The target is the methionine-rich PixA inclusion body protein from Xenorhabdus.

Target sequence: MRNIDIMLAVKAEEIMNDYGKLSKDINKPVLITPSILNKNYLRLLPEDDSVVCVDEELTLSIKANIGDMIRLNVRSLNIETTYSAALVKIEPMNVMRDGVVSMVSLPVVESVVRSVATVDMKNTVDVDINTMKDYHWMIKVNDLPSVDRISTMYYLSTIAIYRDKMLMGYIALESGLILDHTVMM

Starting minibinder sequence: SIIFDLKDEMVDEYPRFSIVAENIKRELLRYQREREWDNKEKAEEYLNKGIELSKKAIKDVEDEGDEDLDKVKELLKQILEEFIKLREELRAE

Folding the sequences together gives this model.
Amino acid sequence: MRNIDIMLAVKAEEIMNDYGKLSKDINKPVLITPSILNKNYLRLLPEDDSVVCVDEELTLSIKANIGDMIRLNVRSLNIETTYSAALVKIEPMNVMRDGVVSMVSLPVVESVVRSVATVDMKNTVDVDINTMKDYHWMIKVNDLPSVDRISTMYYLSTIAIYRDKMLMGYIALESGLILDHTVMM
Amino acid sequence: SIIFDLKDEMVDEYPRFSIVAENIKRELLRYQREREWDNKEKAEEYLNKGIELSKKAIKDVEDEGDEDLDKVKELLKQILEEFIKLREELRAE
Repeated sequence: MRNIDIMLAVKAEEIMNDYGKLSKDINKPVLITPSILNKNYLRLLPEDDSVVCVDEELTLSIKANIGDMIRLNVRSLNIETTYSAALVKIEPMNVMRDGVVSMVSLPVVESVVRSVATVDMKNTVDVDINTMKDYHWMIKVNDLPSVDRISTMYYLSTIAIYRDKMLMGYIALESGLILDHTVMM
Repeated sequence: SIIFDLKDEMVDEYPRFSIVAENIKRELLRYQREREWDNKEKAEEYLNKGIELSKKAIKDVEDEGDEDLDKVKELLKQILEEFIKLREELRAE
């Protein structure tokens, strides 16, 4: 049983520049539709080789065992450091209808504490360590599909984009999750 | 939706069609989301993609000419009919 850590780096400033105005209604987020080929708004940062993005639609194939925990968070990636992004919802798109609930748990959020290291501008080896509150979303692997089948769990993720303390709005990302076996047969 | 049941039946009997079934599922889920968001134009676009996927899958099965796949073809035709029915219902709103 292990943790499978995934970070999604979101280019919040580029999204704002291209979309202009985002919805401030969390129930009507702006769907980000450009594929990775058109404009790279997203970077996937897997913690190990068990996570592979298999298409342009953010479908992840994850090699997992029953009892593994998939942990996901979001960070802003942009030159303008006043932008931030937070993953505020993960909703299965019809996991219950397709019977997929038996393979994974519903996504839940967990609070964590993160150490942040910064360098001193006058002497960079004088590192300052600070703590901050952080989060990740967790999805537990409860079952795996038959080896002769592809079964994809689809999610709609809502991301809040802020500049400083101002909510700029909400975007939505569609993603897919395929569980793959870790043992070769 | 009956499409979910039909694609499950197809894959249960013929697992090699799971990719086709997953593509069909994805377009149906996208349609349902756009309906929830009251985006009728986008919802119809996804129904059109579901129709295209179903037609292509039917043609691919026909081109194989394998009698063992006659049931797959029938299930795909039912899926196609259901997508068309959903599109007609959407246009009537």

All structures and binding outcomes described here come from prediction, and none was measured.

## Step 1: D12W and R26I

Together, D12W and R26I were predicted to weaken binding. The binder's Asp12 had formed a salt bridge with the target's Arg149, which Trp12 only grazed. Arg26 had paired with the target's Asp55 and Glu174 and hydrogen-bonded to the Glu57 backbone, whereas Ile26 merely rested against Met93 and Tyr154. Hydrophobic contact seemed a poor trade for these charge pairs, and the starting design was kept.

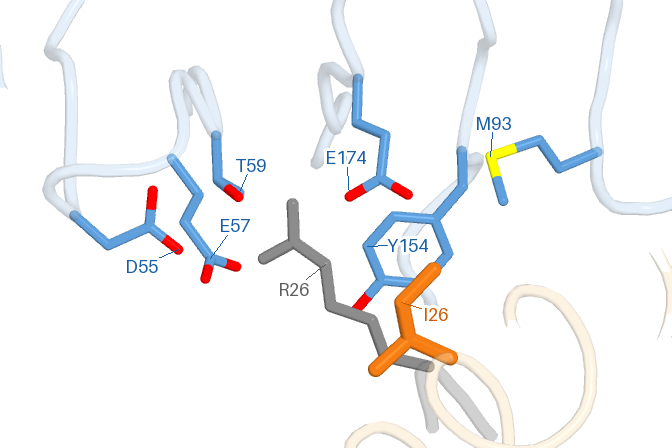
R26I near the target's Asp55, Glu57, Tyr154 and Glu174, with the old side chain gray, the new one orange and target residues blue. Dashes in these pictures mark polar contacts in a single prediction; the text counts only contacts that most of the models share.

## Step 2: L29Y

With L29Y alone, predicted binding was reduced. Tyr29 lay against the same target residues as the leucine had: Met93, Asn94 and Tyr154. The larger ring found no new partner, and the binder's Arg26 lost its salt bridge to the target's Glu174, which may have contributed.

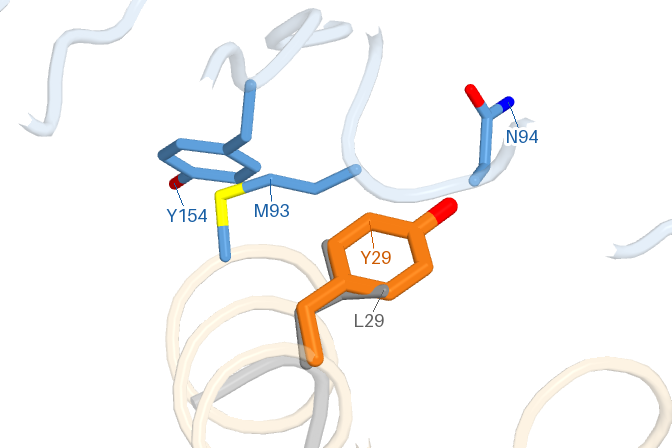
L29Y beside the target's Met93, Asn94 and Tyr154.

## Step 3: V11Y, D12E and E22Y

The design carrying V11Y, D12E and E22Y was far less likely to bind, by the model, and could not be placed reliably on the target. The binder's Val11 and Asp12 had held the target's Arg149, while Glu22, in the second helix, had hydrogen-bonded to Thr152 and its backbone. A bulky tyrosine might not reproduce those bonds, but any of the changes could have been responsible.

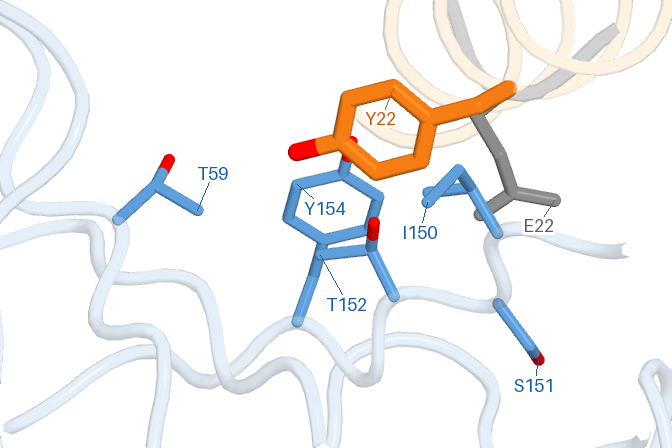
E22Y laid onto the earlier design's pose, near the target's Ile150, Ser151, Thr152 and Tyr154.

## Step 4: P15K and E22T

Combining P15K with E22T was expected to hurt badly, and left the binder's position uncertain. Its Pro15, in the loop between the first two helices, had touched the target's Asp148. Lysine may have loosened that loop, while threonine, short and uncharged, may have failed to replace Glu22's bonds to the target's Thr152.

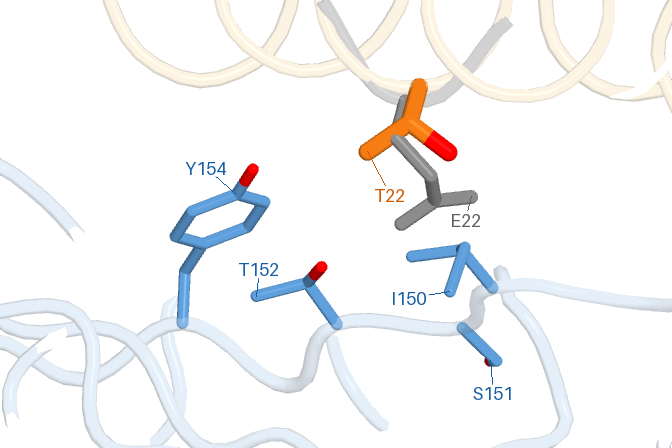
E22T overlaid on the earlier pose, with the target's Ile150, Ser151, Thr152 and Tyr154.

## Step 5: V11Y and S18F

V11Y with S18F underperformed by a wide margin in silico. Tyr11 kept valine's contact with the target's Arg149 and added a hydrogen bond to the Ile150 backbone. Phe18, lacking a hydroxyl, lost serine's bond to that backbone, as well as its contact with Arg149. The binder's Pro15, Ile19 and Glu22 also lost contacts along this target loop, suggesting that the two rings crowded it.

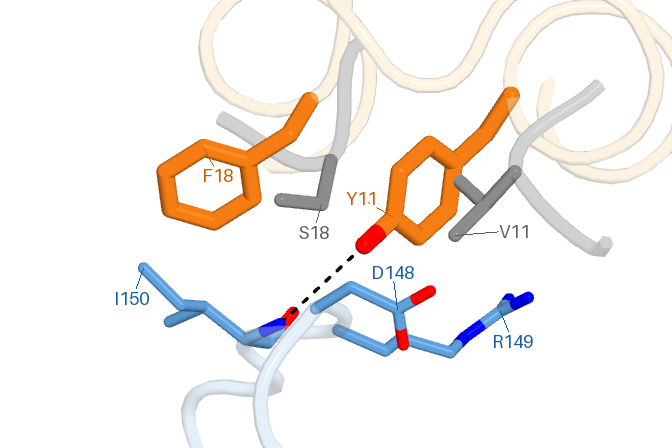
S18F and V11Y beside the target's Asp148, Arg149 and Ile150.

## Step 6: S18A, K25R and E34K

Predicted binding fell sharply with S18A, K25R and E34K, and no dependable complex emerged. Alanine removed the hydroxyl of the binder's Ser18, which had bonded to the target's Ile150 backbone. Lys25 had bonded to the target's Thr152 backbone and leaned on Tyr154, while Glu34 had only brushed Leu31. The missing hydroxyl was a plausible cause, though it was not tested separately.

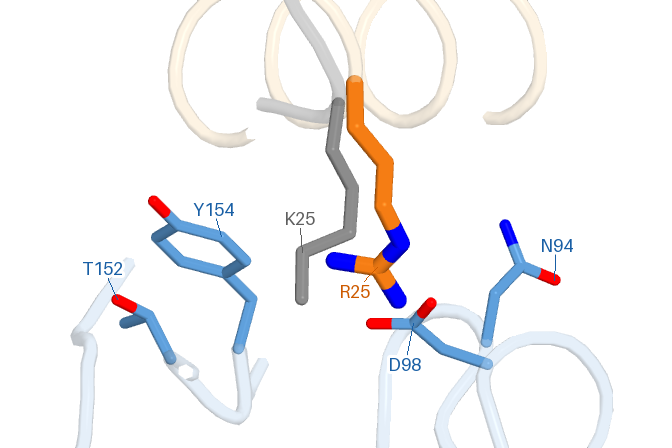
K25R laid onto the earlier pose, near the target's Asn94, Asp98, Thr152 and Tyr154.

## Step 7: R26E and E34Q

R26E and E34Q were predicted to weaken binding greatly. The model found no convincing placement, so only the old contacts offered clues. The binder's Glu34 had been peripheral, but Arg26 had sat among the target's Asp55, Glu57 and Glu174, where a negative charge would probably be repelled.

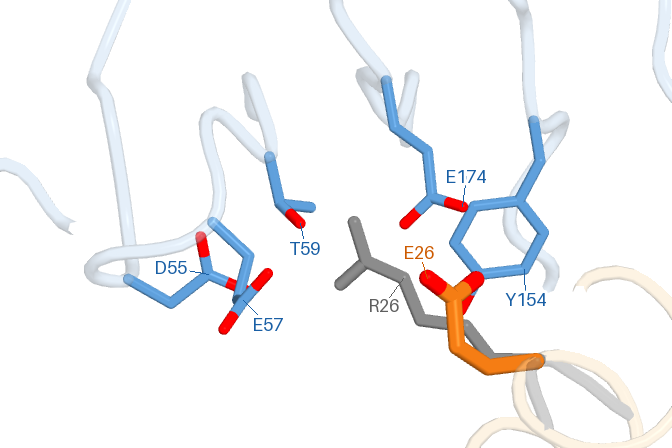
R26E overlaid on the earlier pose, with the target's Asp55, Glu57 and Glu174.

## Step 8: F4L and L29Y

Predicted binding improved with F4L and L29Y, making this the best design so far. Leu4, in the first helix, only skimmed the target's Asn94 and Arg97, whereas phenylalanine had packed against Arg97. Tyr29 again met the target's Met93, Asn94 and Tyr154, and the binder's Arg26 again lost its bridge to Glu174, so that loss alone could not explain step 2. F4L was the only difference from that step and evidently helped alongside Tyr29, although the contacts did not show why.

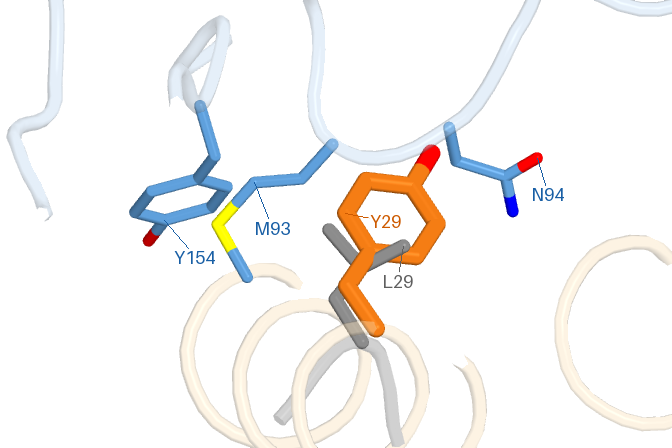
L29Y against the target's Met93, Asn94 and Tyr154.

## Step 9: E22M

On its own, E22M made the design much less likely to bind, by the model, and its placement became unreliable. Methionine resembles glutamate in length but lacks the carboxylate. This suggested that the hydrogen bonds from the binder's Glu22 to the target's Thr152 mattered more than simply filling the space.

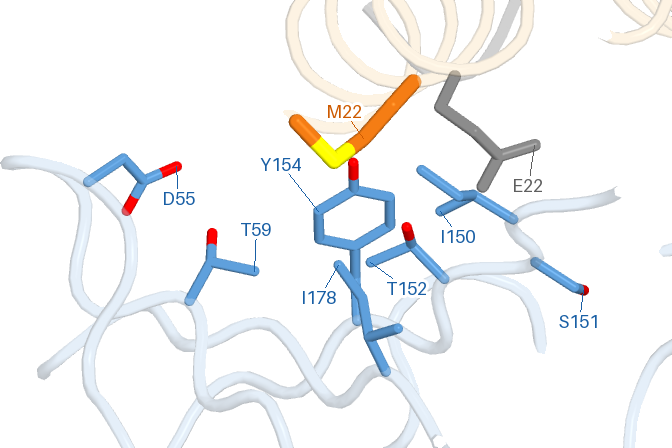
E22M near the target's Ile150, Ser151, Thr152 and Tyr154.

## Step 10: E22L and E34Q

E22L paired with E34Q was expected to hurt severely, with no trustworthy arrangement of the complex. The binder's Glu34 had scarcely reached the target, so leucine was the likelier cause: like methionine, its side chain could not hydrogen-bond to the target's Thr152.

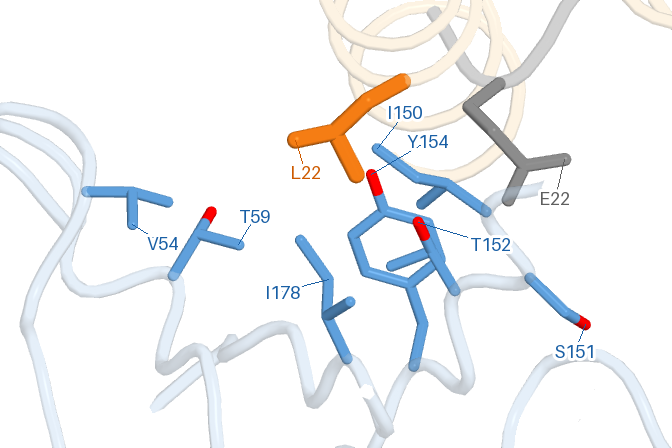
E22L near the target's Thr59, Ile150, Thr152 and Tyr154.

## Step 11: D5E and D12F

After D5E and D12F, predicted binding was greatly reduced. The binder's Asp5 had paired with the target's Arg97, and Asp12 with Arg149. Glu5 made no lasting contact despite keeping the charge, and Phe12 hardly reached Arg149. The binder's Asp8 also let go of Arg97, and although Glu36 took up that partner, the first helix appeared to have lost much of its hold.

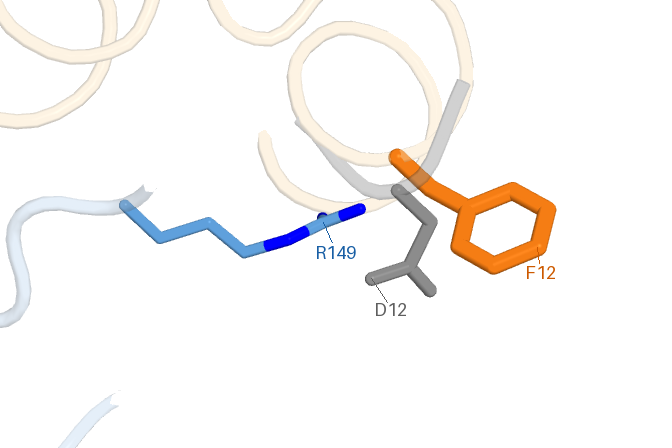
D12F beside the target's Arg149.

## Step 12: I19L, E22D and K77E

The combination of I19L, E22D and K77E outperformed the best design so far in silico and replaced it. Asp22 preserved glutamate's hydrogen bonds to the target's Thr152, gave up contact with Ile150 and gained a bond to Tyr154 involving the backbone. Leu19 lost isoleucine's faint touch on Ile150, and position 77, in the fourth helix, had no steady target contact before or after. The shorter acid may have fitted more closely, but the gain belonged to the group. It came despite lost links from the binder's Arg26 and Gln32 to the target's Asp55 and Asn94.

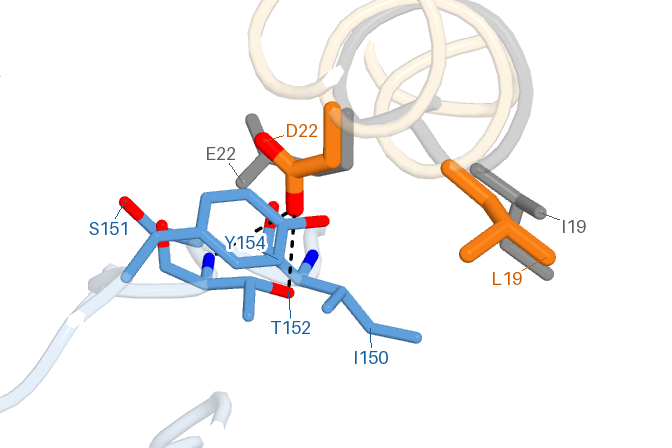
E22D and I19L with the target's Ile150, Ser151, Thr152 and Tyr154.

## Step 13: R26S and Y29R

R26S and Y29R were predicted to weaken binding drastically, leaving no reliable complex to inspect. The binder's Arg26 had paired with the target's Glu57, and Tyr29 had covered Met93, Asn94 and Tyr154, by now also hydrogen-bonding to Asp98. Serine could not supply the charge, and arginine may have suited the partly hydrophobic patch poorly.

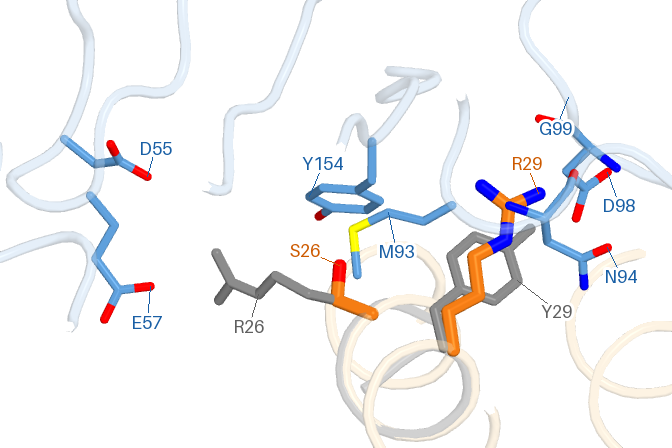
R26S and Y29R laid onto the earlier pose, near the target's Glu57, Met93, Asn94 and Tyr154.

## Step 14: V11R and R33Y

With V11R and R33Y, the design was far less likely to bind, by the model. Arg11 put a positive charge close to the target's Arg149, where valine had been neutral. Tyr33 exchanged arginine's salt bridge to the target's Glu174 for contact with Leu31 and a bond to the Pro29 backbone. The binder shifted, and its Pro15 and Ser18 lost contact with Arg149, consistent with repulsion at one end and a lost anchor at the other.

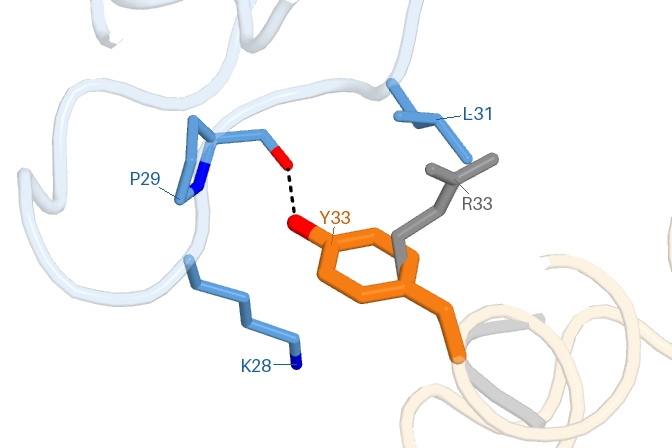
R33Y near the target's Lys28, Pro29 and Leu31, with the old binder laid onto the new pose.

## Step 15: L4F, K7H and R33G

L4F, K7H and R33G underperformed heavily in silico, and the model could not settle on a placement. The binder's Leu4 had lightly touched the target's Arg97, while Lys7 and Arg33 had paired with Asp98 and Glu174. Glycine removed the Glu174 bridge and may have destabilized the helix, though the reversal of F4L and the histidine could also have contributed.

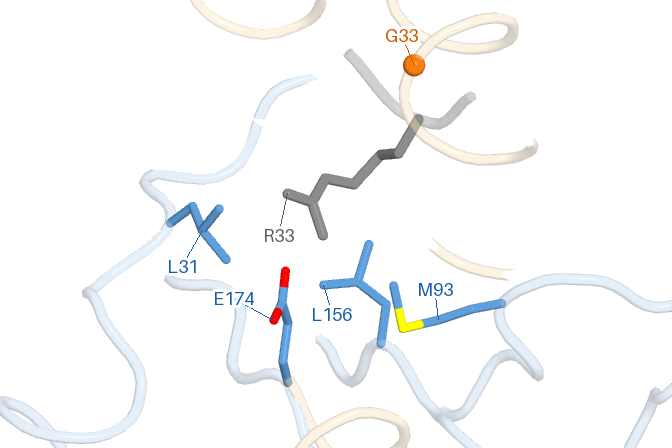
R33G overlaid on the earlier pose, with the target's Leu31, Met93, Leu156 and Glu174.

## Step 16: D5Y and D22W

Predicted binding dropped steeply with D5Y and D22W, which yielded no credible complex. The binder's Asp5 had no steady partner in the best design so far, whereas Asp22 bonded to the target's Thr152 and Tyr154. A large indole in place of that small acid was the more probable cause.

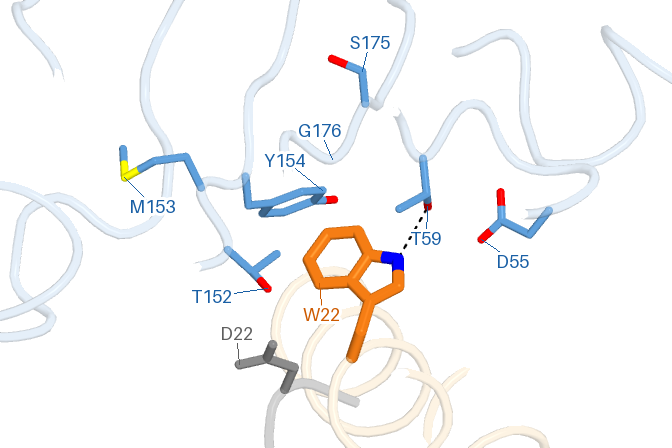
D22W near the target's Thr59, Thr152, Met153 and Tyr154.

## Step 17: K7F

K7F was expected to help, and it was carried forward. Lys7 had formed a salt bridge with the target's Asp98, yet Phe7 made no steady target contact. Elsewhere, the binder's Arg33 gained contact with the target's Leu156, while Asp22 lost Ser151 and Lys25 lost Thr152 and Tyr154. These contacts did not explain the gain, which may have arisen within the binder itself.

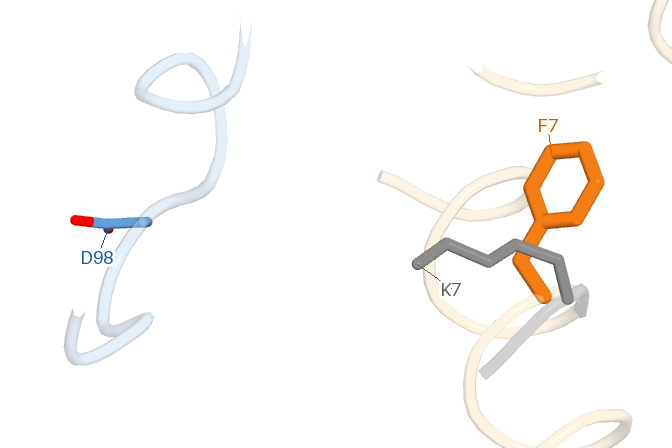
K7F near the target's Asp98.

## The resulting design

The best design overall carried F4L, K7F, I19L, E22D, L29Y and K77E. It far outperformed the starting design in silico, and its interface was modelled with confidence.

Final sequence: SIILDLFDEMVDEYPRFSLVADNIKRELYRYQREREWDNKEKAEEYLNKGIELSKKAIKDVEDEGDEDLDKVKELLEQILEEFIKLREELRAE

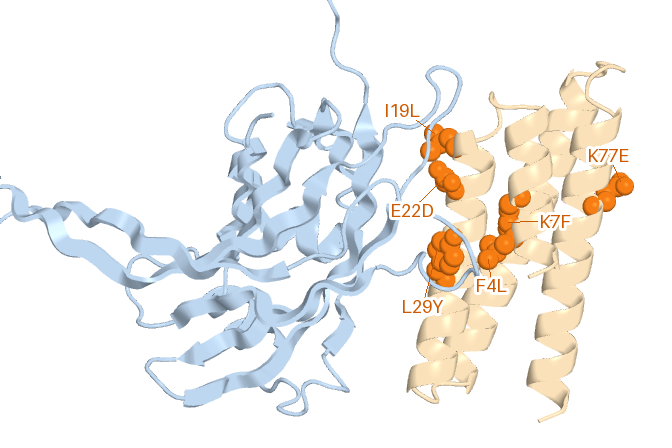
The final complex, with the target pale blue, the binder pale orange and side chains that differ from the start as orange spheres.

## What this target wants from a binder

The predictions favored, most clearly, a carboxylate at binder position 22, hydrogen-bonding to the target's Thr152. Glutamate and aspartate both served, while every design with a neutral residue there fared much worse. Nearby, the small, polar Ser18 bonded to the target's Ile150 backbone, and Pro15 rested on Asp148 and Arg149.

They also favored complementary charges. The binder's Asp5 and Asp8 paired with the target's Arg97, and Asp12 with Arg149, while its Arg26, Arg30 and Arg33 engaged the acidic patch of Glu57 and Glu174. Packing completed the interface: the binder's Leu4 met the target's Arg97, Val11 met Arg149, Tyr29 met Met93, Asn94 and Tyr154, and Trp37 met Pro29 and Leu156. Tyr29 was favored only in the company of Leu4.

The predictions argued against aromatic rings at binder positions 11, 12 and 18, a positive charge facing the target's Arg149, and removing the binder's Arg26 or Arg33, although all of these came combined with other changes. Not every salt bridge needed keeping, since predicted binding improved when phenylalanine replaced the binder's Lys7.